The target is a eukaryotic ubiquitin-like domain-containing protein: MFPIFVKTLTGETLTIDVCADYDVEYIKEVIEEKLGIFVEQQRLIWAGREIFYGTICSQNIAKESTLHVIFRFRGGD

The starting binder is a nanobody: QVQLVESGGGLVQPGRSLRLSCAASGYTVSHHPTAWYRQAPGKQRELVASIRILGKTYYADSVKGRFTISRDNGKNTVYLQMNSLKPEDTAVYYCNVRNYDYWGQGTQVTVSS

This is the structural model for those sequences.
Amino acid sequence: MFPIFVKTLTGETLTIDVCADYDVEYIKEVIEEKLGIFVEQQRLIWAGREIFYGTICSQNIAKESTLHVIFRFRGGD
Amino acid sequence: QVQLVESGGGLVQPGRSLRLSCAASGYTVSHHPTAWYRQAPGKQRELVASIRILGKTYYADSVKGRFTISRDNGKNTVYLQMNSLKPEDTAVYYCNVRNYDYWGQGTQVTVSS
Repeated sequence: MFPIFVKTLTGETLTIDVCADYDVEYIKEVIEEKLGIFVEQQRLIWAGREIFYGTICSQNIAKESTLHVIFRFRGGD
Repeated sequence: QVQLVESGGGLVQPGRSLRLSCAASGYTVSHHPTAWYRQAPGKQRELVASIRILGKTYYADSVKGRFTISRDNGKNTVYLQMNSLKPEDTAVYYCNVRNYDYWGQGTQVTVSS
């Protein structure tokens, strides 16, 4: 396992330990566990674009990479 | 290559139980979210149950309290235990890795007197 970082727009940074063969959905599941924000409300940004599927490895997410997450809540478009 | 093979379906009387199996190859079931879907004739495919990587489960209202999703990492297999079966549960059941377009032939479950 190795650490990656996920930054929110509000400035919070989460450290998440991952394995190369984990589905990227794991990142969203950990974020829900830590912050209480549903997976369905999360947009995970890597290398300038939103990612939806694949593994840590297949997305070229290396040790200590920084991703961003954006939260979308209904009702406040 | 990812392959999912559903099995365990059959013809049963109402009130009986079946256990469906989804044997996976080419991926590790504990590293991906997995779901069971079903499709009855003339109806849309619907989500029945899902299990997340961290183990959280979801059930459709129509099956809550009767169905249980689980996995056995040693056998790389996801299960759907279906208790108190009703005629309305009659459908082809499919397992699927969430957000991936991998669908098998499914396994038929028929609940009839």

Residues are numbered sequentially along each chain. All structures and outcomes here are computed, and none of the effects on binding has been measured.

The nanobody sits on an acidic helix and nearby loops. Its CDR1 residues H31, H32 and P33 meet the target's D21, Y22, D23 and E25. In CDR2, I53 and L54 lie against the target's Y26 and E29, while R52 and K56 pair with target glutamates. In CDR3, R98 forms a salt bridge with the target's E25, and Y100 reaches the target's D23, Y53 and G54. Each candidate carries mutations to the binder and is compared with the incumbent, the best design so far.

What does R52K do in CDR2?

The modelled interface deteriorates. Lysine keeps the packing on the target's E29 and the salt bridge to E32, but loses the bridge to E40. Arginine's broader charged tip probably spans these glutamates better.

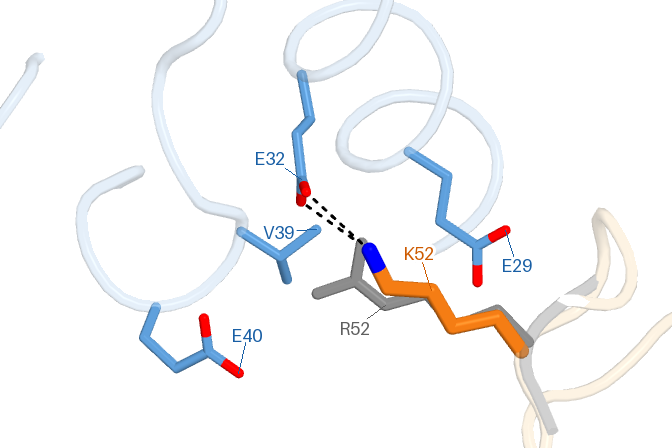
R52K with target E29, E32 and E40, showing the old side chain in gray, the new in orange and target residues in blue. Here and below, any dashes link polar atoms that lie close in one sampled model; the text follows the consensus of the predictions, so the two can differ.

And L54K, further along that loop?

The modelled interface is about as good as before, so the incumbent stays. Lysine trades packing on the target's V30 for a salt bridge with E33, while binder N99 replaces R98 as the partner of target E25. Gains and losses may cancel.

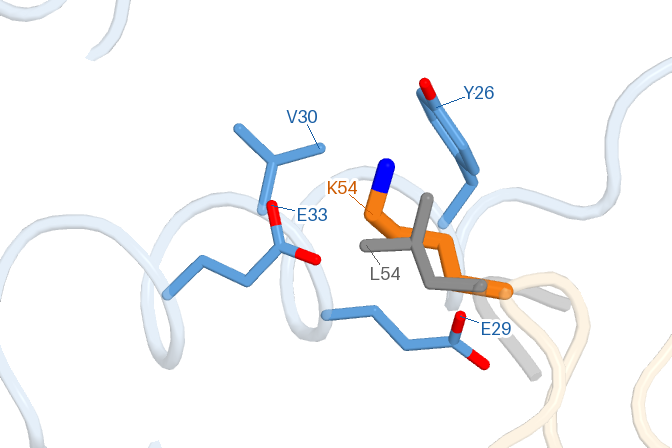
L54K with target Y26, E29, V30 and E33.

How does I53K/L54H/R98L fare?

The modelled interface deteriorates sharply, and no reliable pose emerges. The candidate removes both aliphatic side chains lying on the target's Y26, along with the salt bridge to E25, so no single mutation can be blamed.

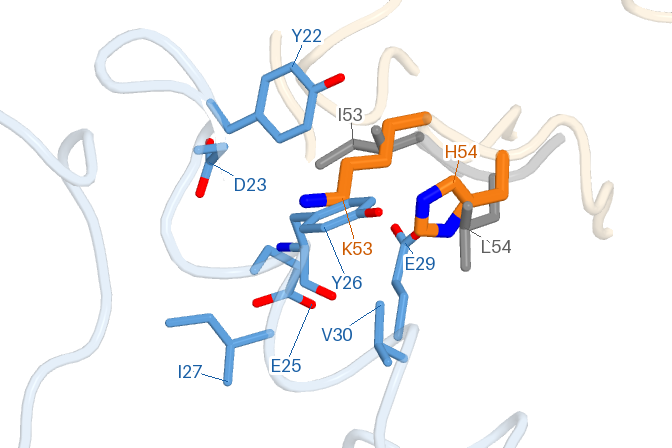
I53K/L54H laid onto the earlier pose, with target E25, Y26 and E29.

What comes of H32P/P33D/I53F?

A large deterioration leaves the modelled interface without a dependable pose. Proline cannot make histidine's hydrogen bond to the target's D23, aspartate brings negative charge toward D23 and E25, and phenylalanine may crowd the helix.

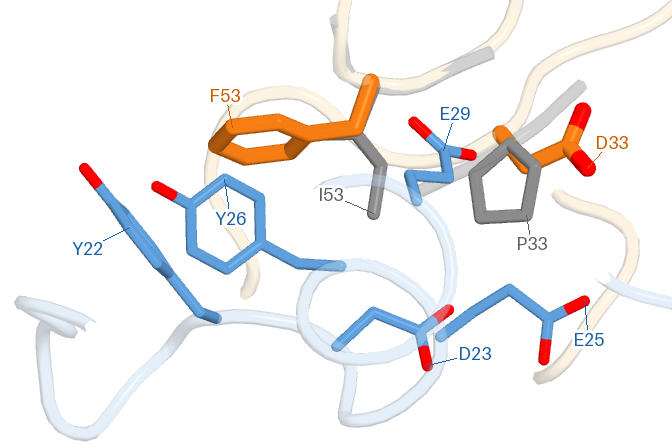
P33D/I53F with target D23, E25, Y26 and E29.

What happens with R98V in CDR3?

The modelled interface improves, making this the incumbent. The salt bridge to the target's E25 disappears, and valine makes no lasting contact. Binder N99, however, now hydrogen-bonds to E25 and the backbone of target F52, while binder L54 leaves target V30. Removing the long arginine may let N99 settle into place.

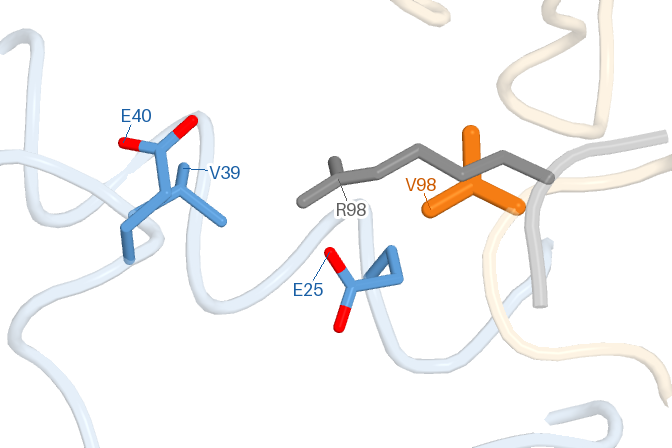
R98V with target E25, V39 and E40.

Where does R52N/L54R/Y100L lead?

To a modelled interface that deteriorates badly, with no trustworthy pose. Asparagine cannot replace arginine's salt bridges to the target's E32 and E40, and the side chains resting on target Y26 and Y53 change too. Their separate effects are unknown.

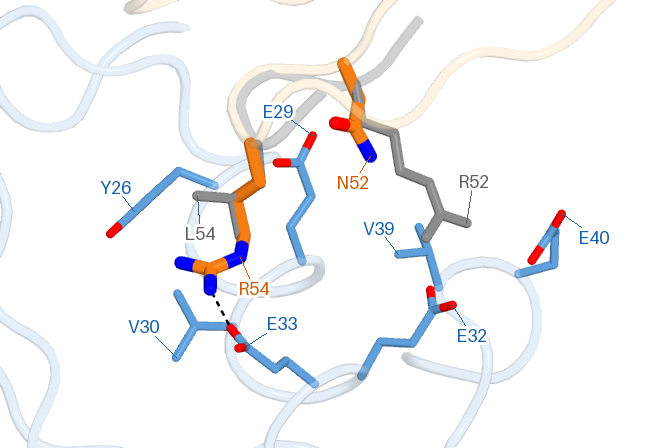
R52N/L54R with target Y26, E29, E32 and E40.

How about H32D/R52Q/K56R?

Here the modelled interface deteriorates greatly and the binder's placement is uncertain. K56R preserves the charge facing the target's E32, but R52Q removes one, and H32D puts an acid beside target D23. A poorer charge match is a plausible cause.

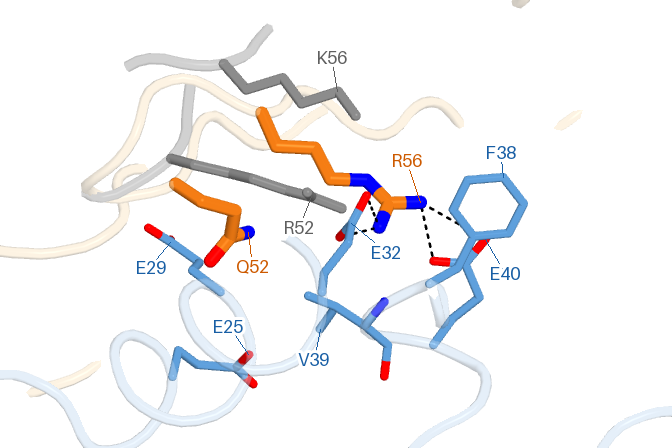
R52Q/K56R with target E29, E32 and E40.

What is the effect of N99M?

It makes the modelled interface deteriorate. Asparagine's amide hydrogen-bonds to the target's E25 and F52 backbone, whereas methionine only grazes target F52 and Y53. The site appears to favor a polar partner.

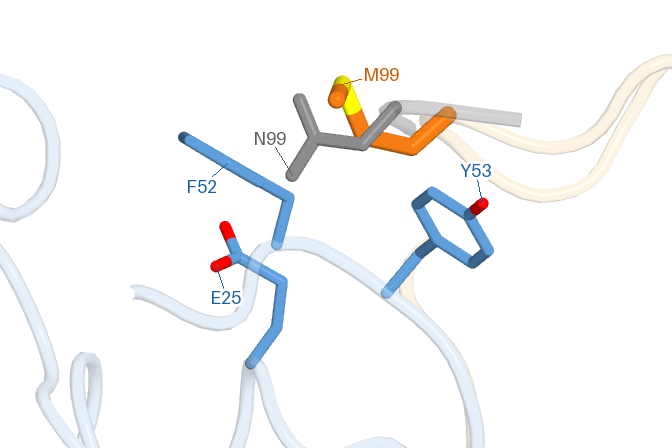
N99M with target E25, F52 and Y53.

What follows from H31F/I53Y/L54P?

The modelled interface deteriorates severely, with no settled pose. Phenylalanine cannot make histidine's hydrogen bond to the target's D21. Bulky tyrosine and rigid proline could also disturb the CDR2 backbone, which hydrogen-bonds to target E29.

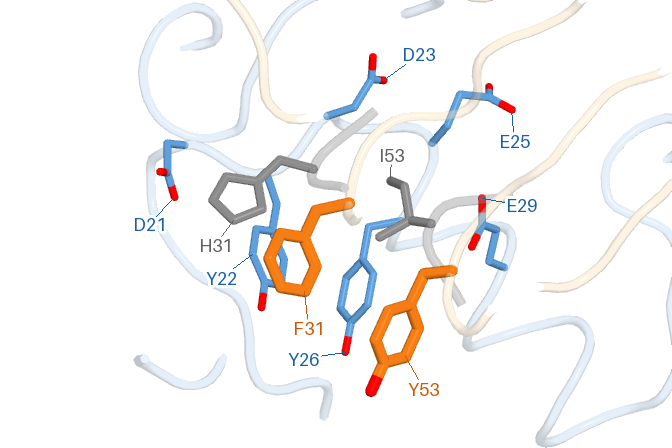
H31F/I53Y laid onto the earlier pose, with target D21, Y22, Y26 and E29.

And if the mutations are H31D/I53V/L54V?

The deterioration of the modelled interface is large, and no credible pose is found. The shorter valines may fall short of the target's Y26, while aspartate may be repelled by D21 and D23. The candidate cannot separate these explanations.

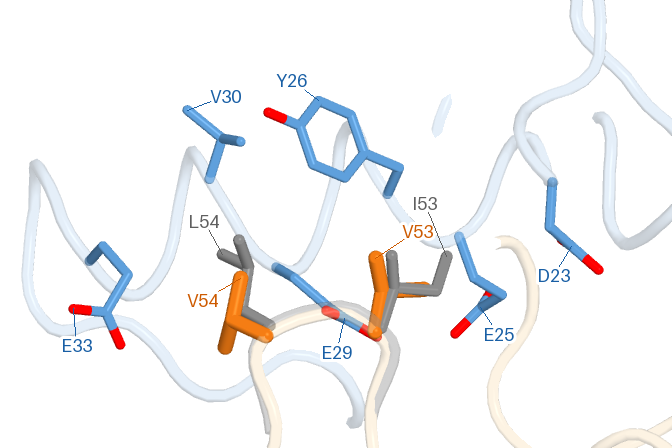
I53V/L54V laid onto the earlier pose, with target Y26, E29 and V30.

What does N99G do?

The modelled interface deteriorates steeply. Glycine loses the hydrogen bonds to the target's E25 and F52, although binder L54 regains target V30. As with methionine, the missing amide probably matters, and added loop flexibility may deepen the loss.

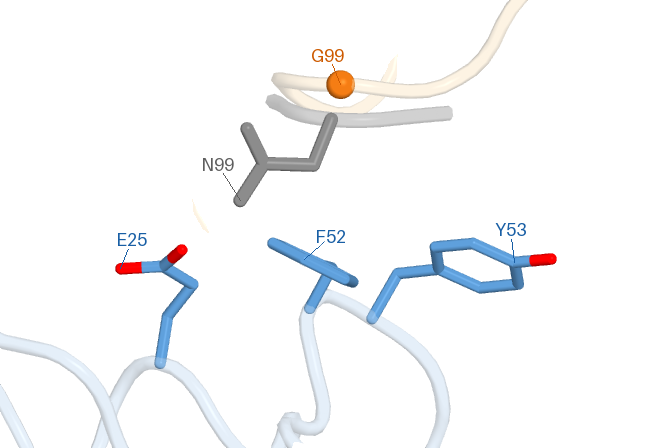
N99G with target E25, F52 and Y53.

How does CDR1 respond to H31R/H32R/P33K?

The modelled interface deteriorates heavily, leaving no convincing pose. Positive charge suits the target's D21, D23 and E25 in principle, but these long side chains may not fit where the histidines and proline sit so closely.

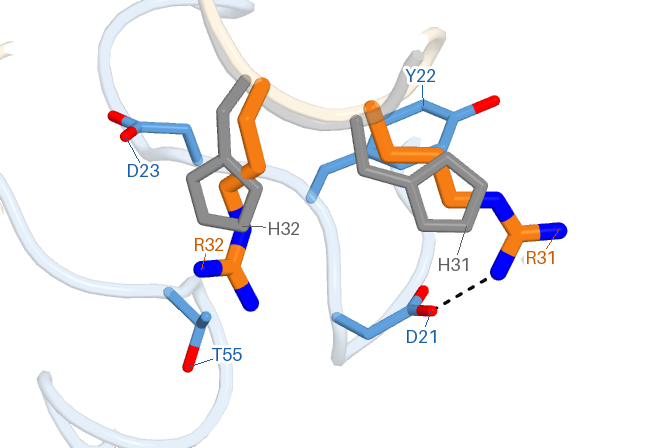
H31R/H32R with target D21, Y22, D23 and T55.

What about H32F?

With it the modelled interface improves, and the candidate becomes the incumbent. Phenylalanine gives up the hydrogen bond to the target's D23 but packs on D23 and T55. Binder Y100 regains hydrogen bonds to D23 and the target's G54 backbone, and binder L54 touches target V30 again. The larger ring may fill the space better while leaving D23 to Y100.

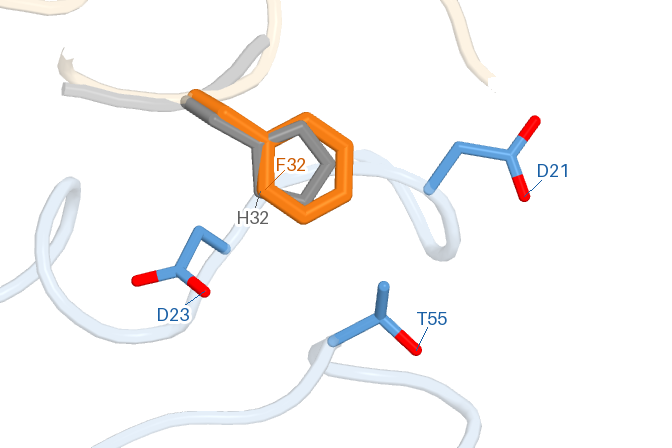
H32F with target D21, D23 and T55.

What results from F32H/P33A/V98I?

The modelled interface deteriorates. Histidine recovers its hydrogen bond to the target's D23 but loses T55. Alanine gives up proline's packing on target D23 and E25, and isoleucine only brushes E25. Undoing H32F probably contributes, though the mutations are not isolated here.

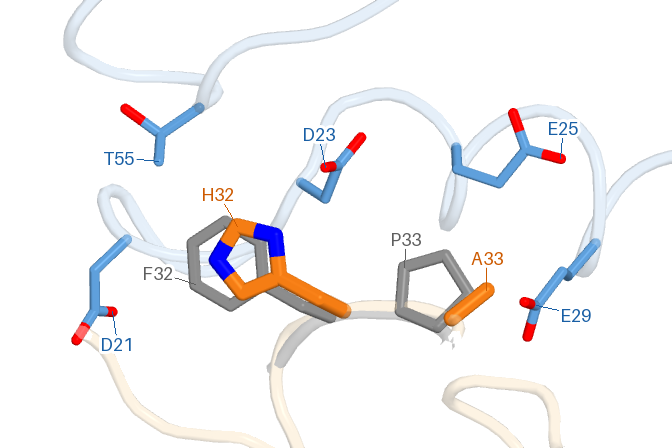
F32H/P33A with target D23, E25, E29 and T55.

What does I53T change?

The modelled interface deteriorates by a wide margin. Threonine keeps the backbone hydrogen bond to the target's E29 and adds a side-chain one, but loses the packing on Y26. Nonpolar contact with that ring seems worth more than the extra bond.

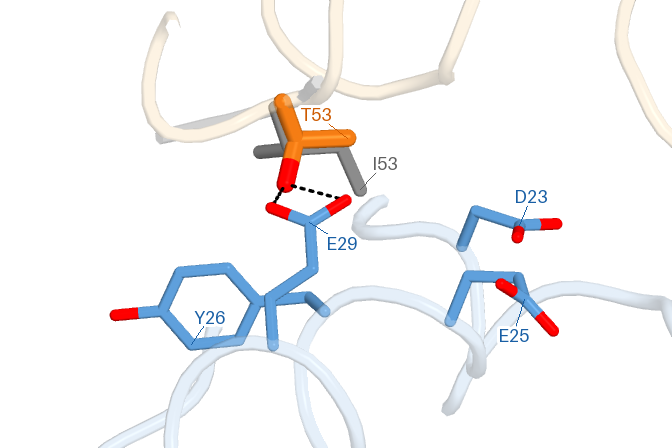
I53T with target E25, Y26 and E29.

How does P33A/Y58N/V98K turn out?

The modelled interface improves, giving a new incumbent. Lysine packs on the target's E25 and forms a salt bridge with it, and binder I53 also gains contact with E25. Alanine sheds proline's packing, asparagine drops a faint touch on target E32, and contacts with target T55 and V39 lapse. Unlike the original arginine, lysine shares E25 with binder N99. That may explain the gain, but none of the mutations is tested alone.

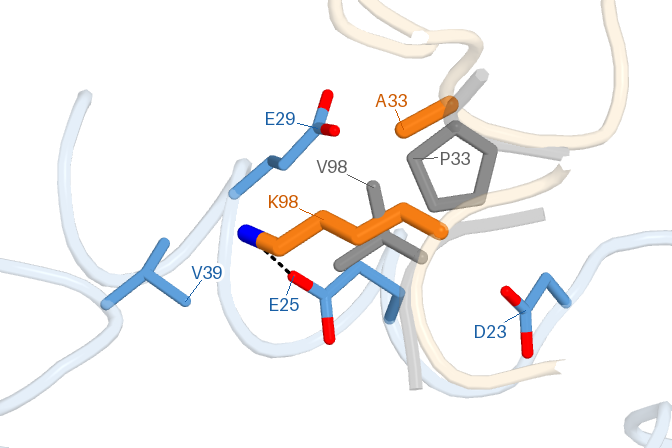
P33A/V98K with target D23, E25, E29 and V39.

What happens under F32A/L54H/N99H?

A marked deterioration of the modelled interface follows. Alanine scarcely reaches the target's D23. Binder H54 adds a hydrogen bond to target E29 but loses Y26 and V30, while binder H99 exchanges the bond to target E25 for packing on Y53. Each loss could contribute.

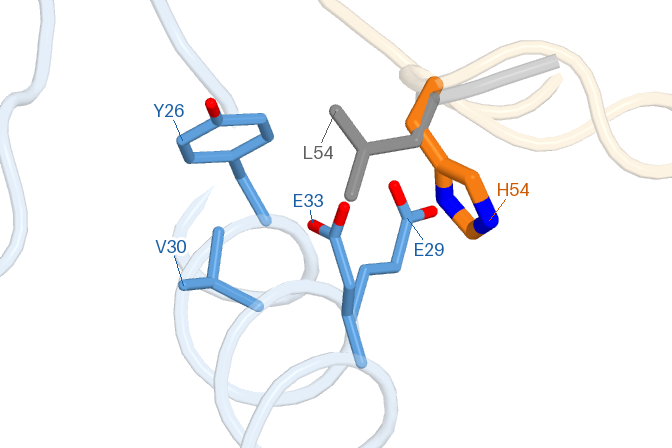
L54H with target Y26, E29, V30 and E33.

And F32Y/I53R/L54Y?

The modelled interface deteriorates drastically, and no pose can be trusted. Tyrosine adds a hydroxyl near the target's D23, and larger side chains replace the aliphatic pair on target Y26. Crowding is possible, but there are no contacts to confirm it.

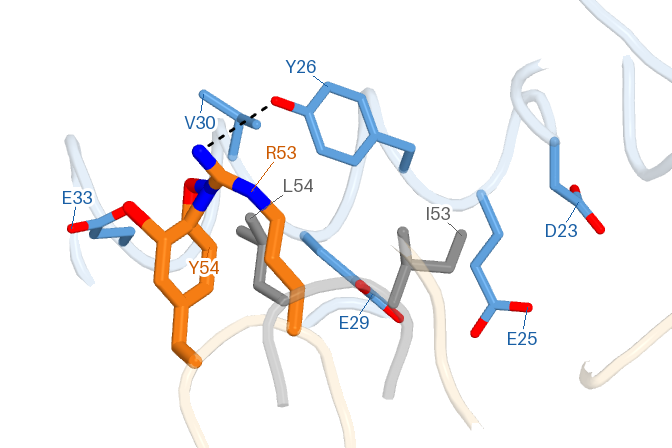
I53R/L54Y with target E25, Y26, E29 and V30.

The best design overall carries H32F/P33A/Y58N/R98K relative to the start: QVQLVESGGGLVQPGRSLRLSCAASGYTVSHFATAWYRQAPGKQRELVASIRILGKTNYADSVKGRFTISRDNGKNTVYLQMNSLKPEDTAVYYCNVKNYDYWGQGTQVTVSS

Its modelled interface is confidently placed and far better than the starting one.

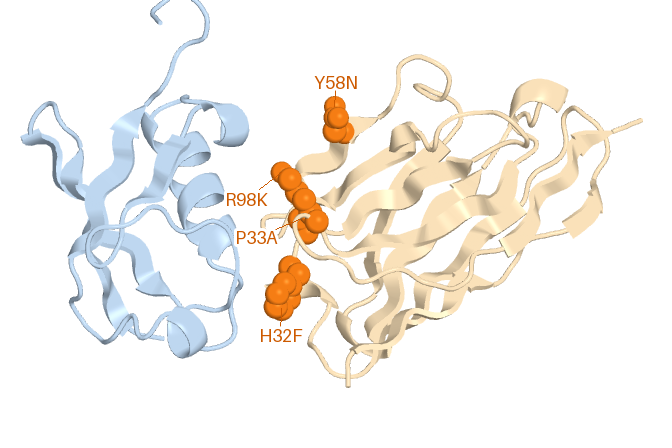
The final complex, with the target pale blue, the binder pale orange and the side chains that differ from the start as orange spheres.

The predictions favor a binder that combines close packing with well-placed charge. On the helix, binder I53 and L54 cover the target's Y26 and hold E29 through their backbone. Position 53 appears to need a nonpolar side chain like isoleucine, while 54 also tolerates lysine. Beside them, binder R52 and K56 pair with target E32, with arginine preferred to lysine at 52.

At the target's E25, the predictions favor asparagine at binder position 99, accompanied in the best design by lysine at 98. Around target D23, they favor phenylalanine over histidine at binder position 32, with H31 and Y100 retained. They argue against threonine at 53, methionine or glycine at 99 and, less certainly because those mutations come in groups, acids or a run of long basic residues in CDR1 and bulky replacements at 53.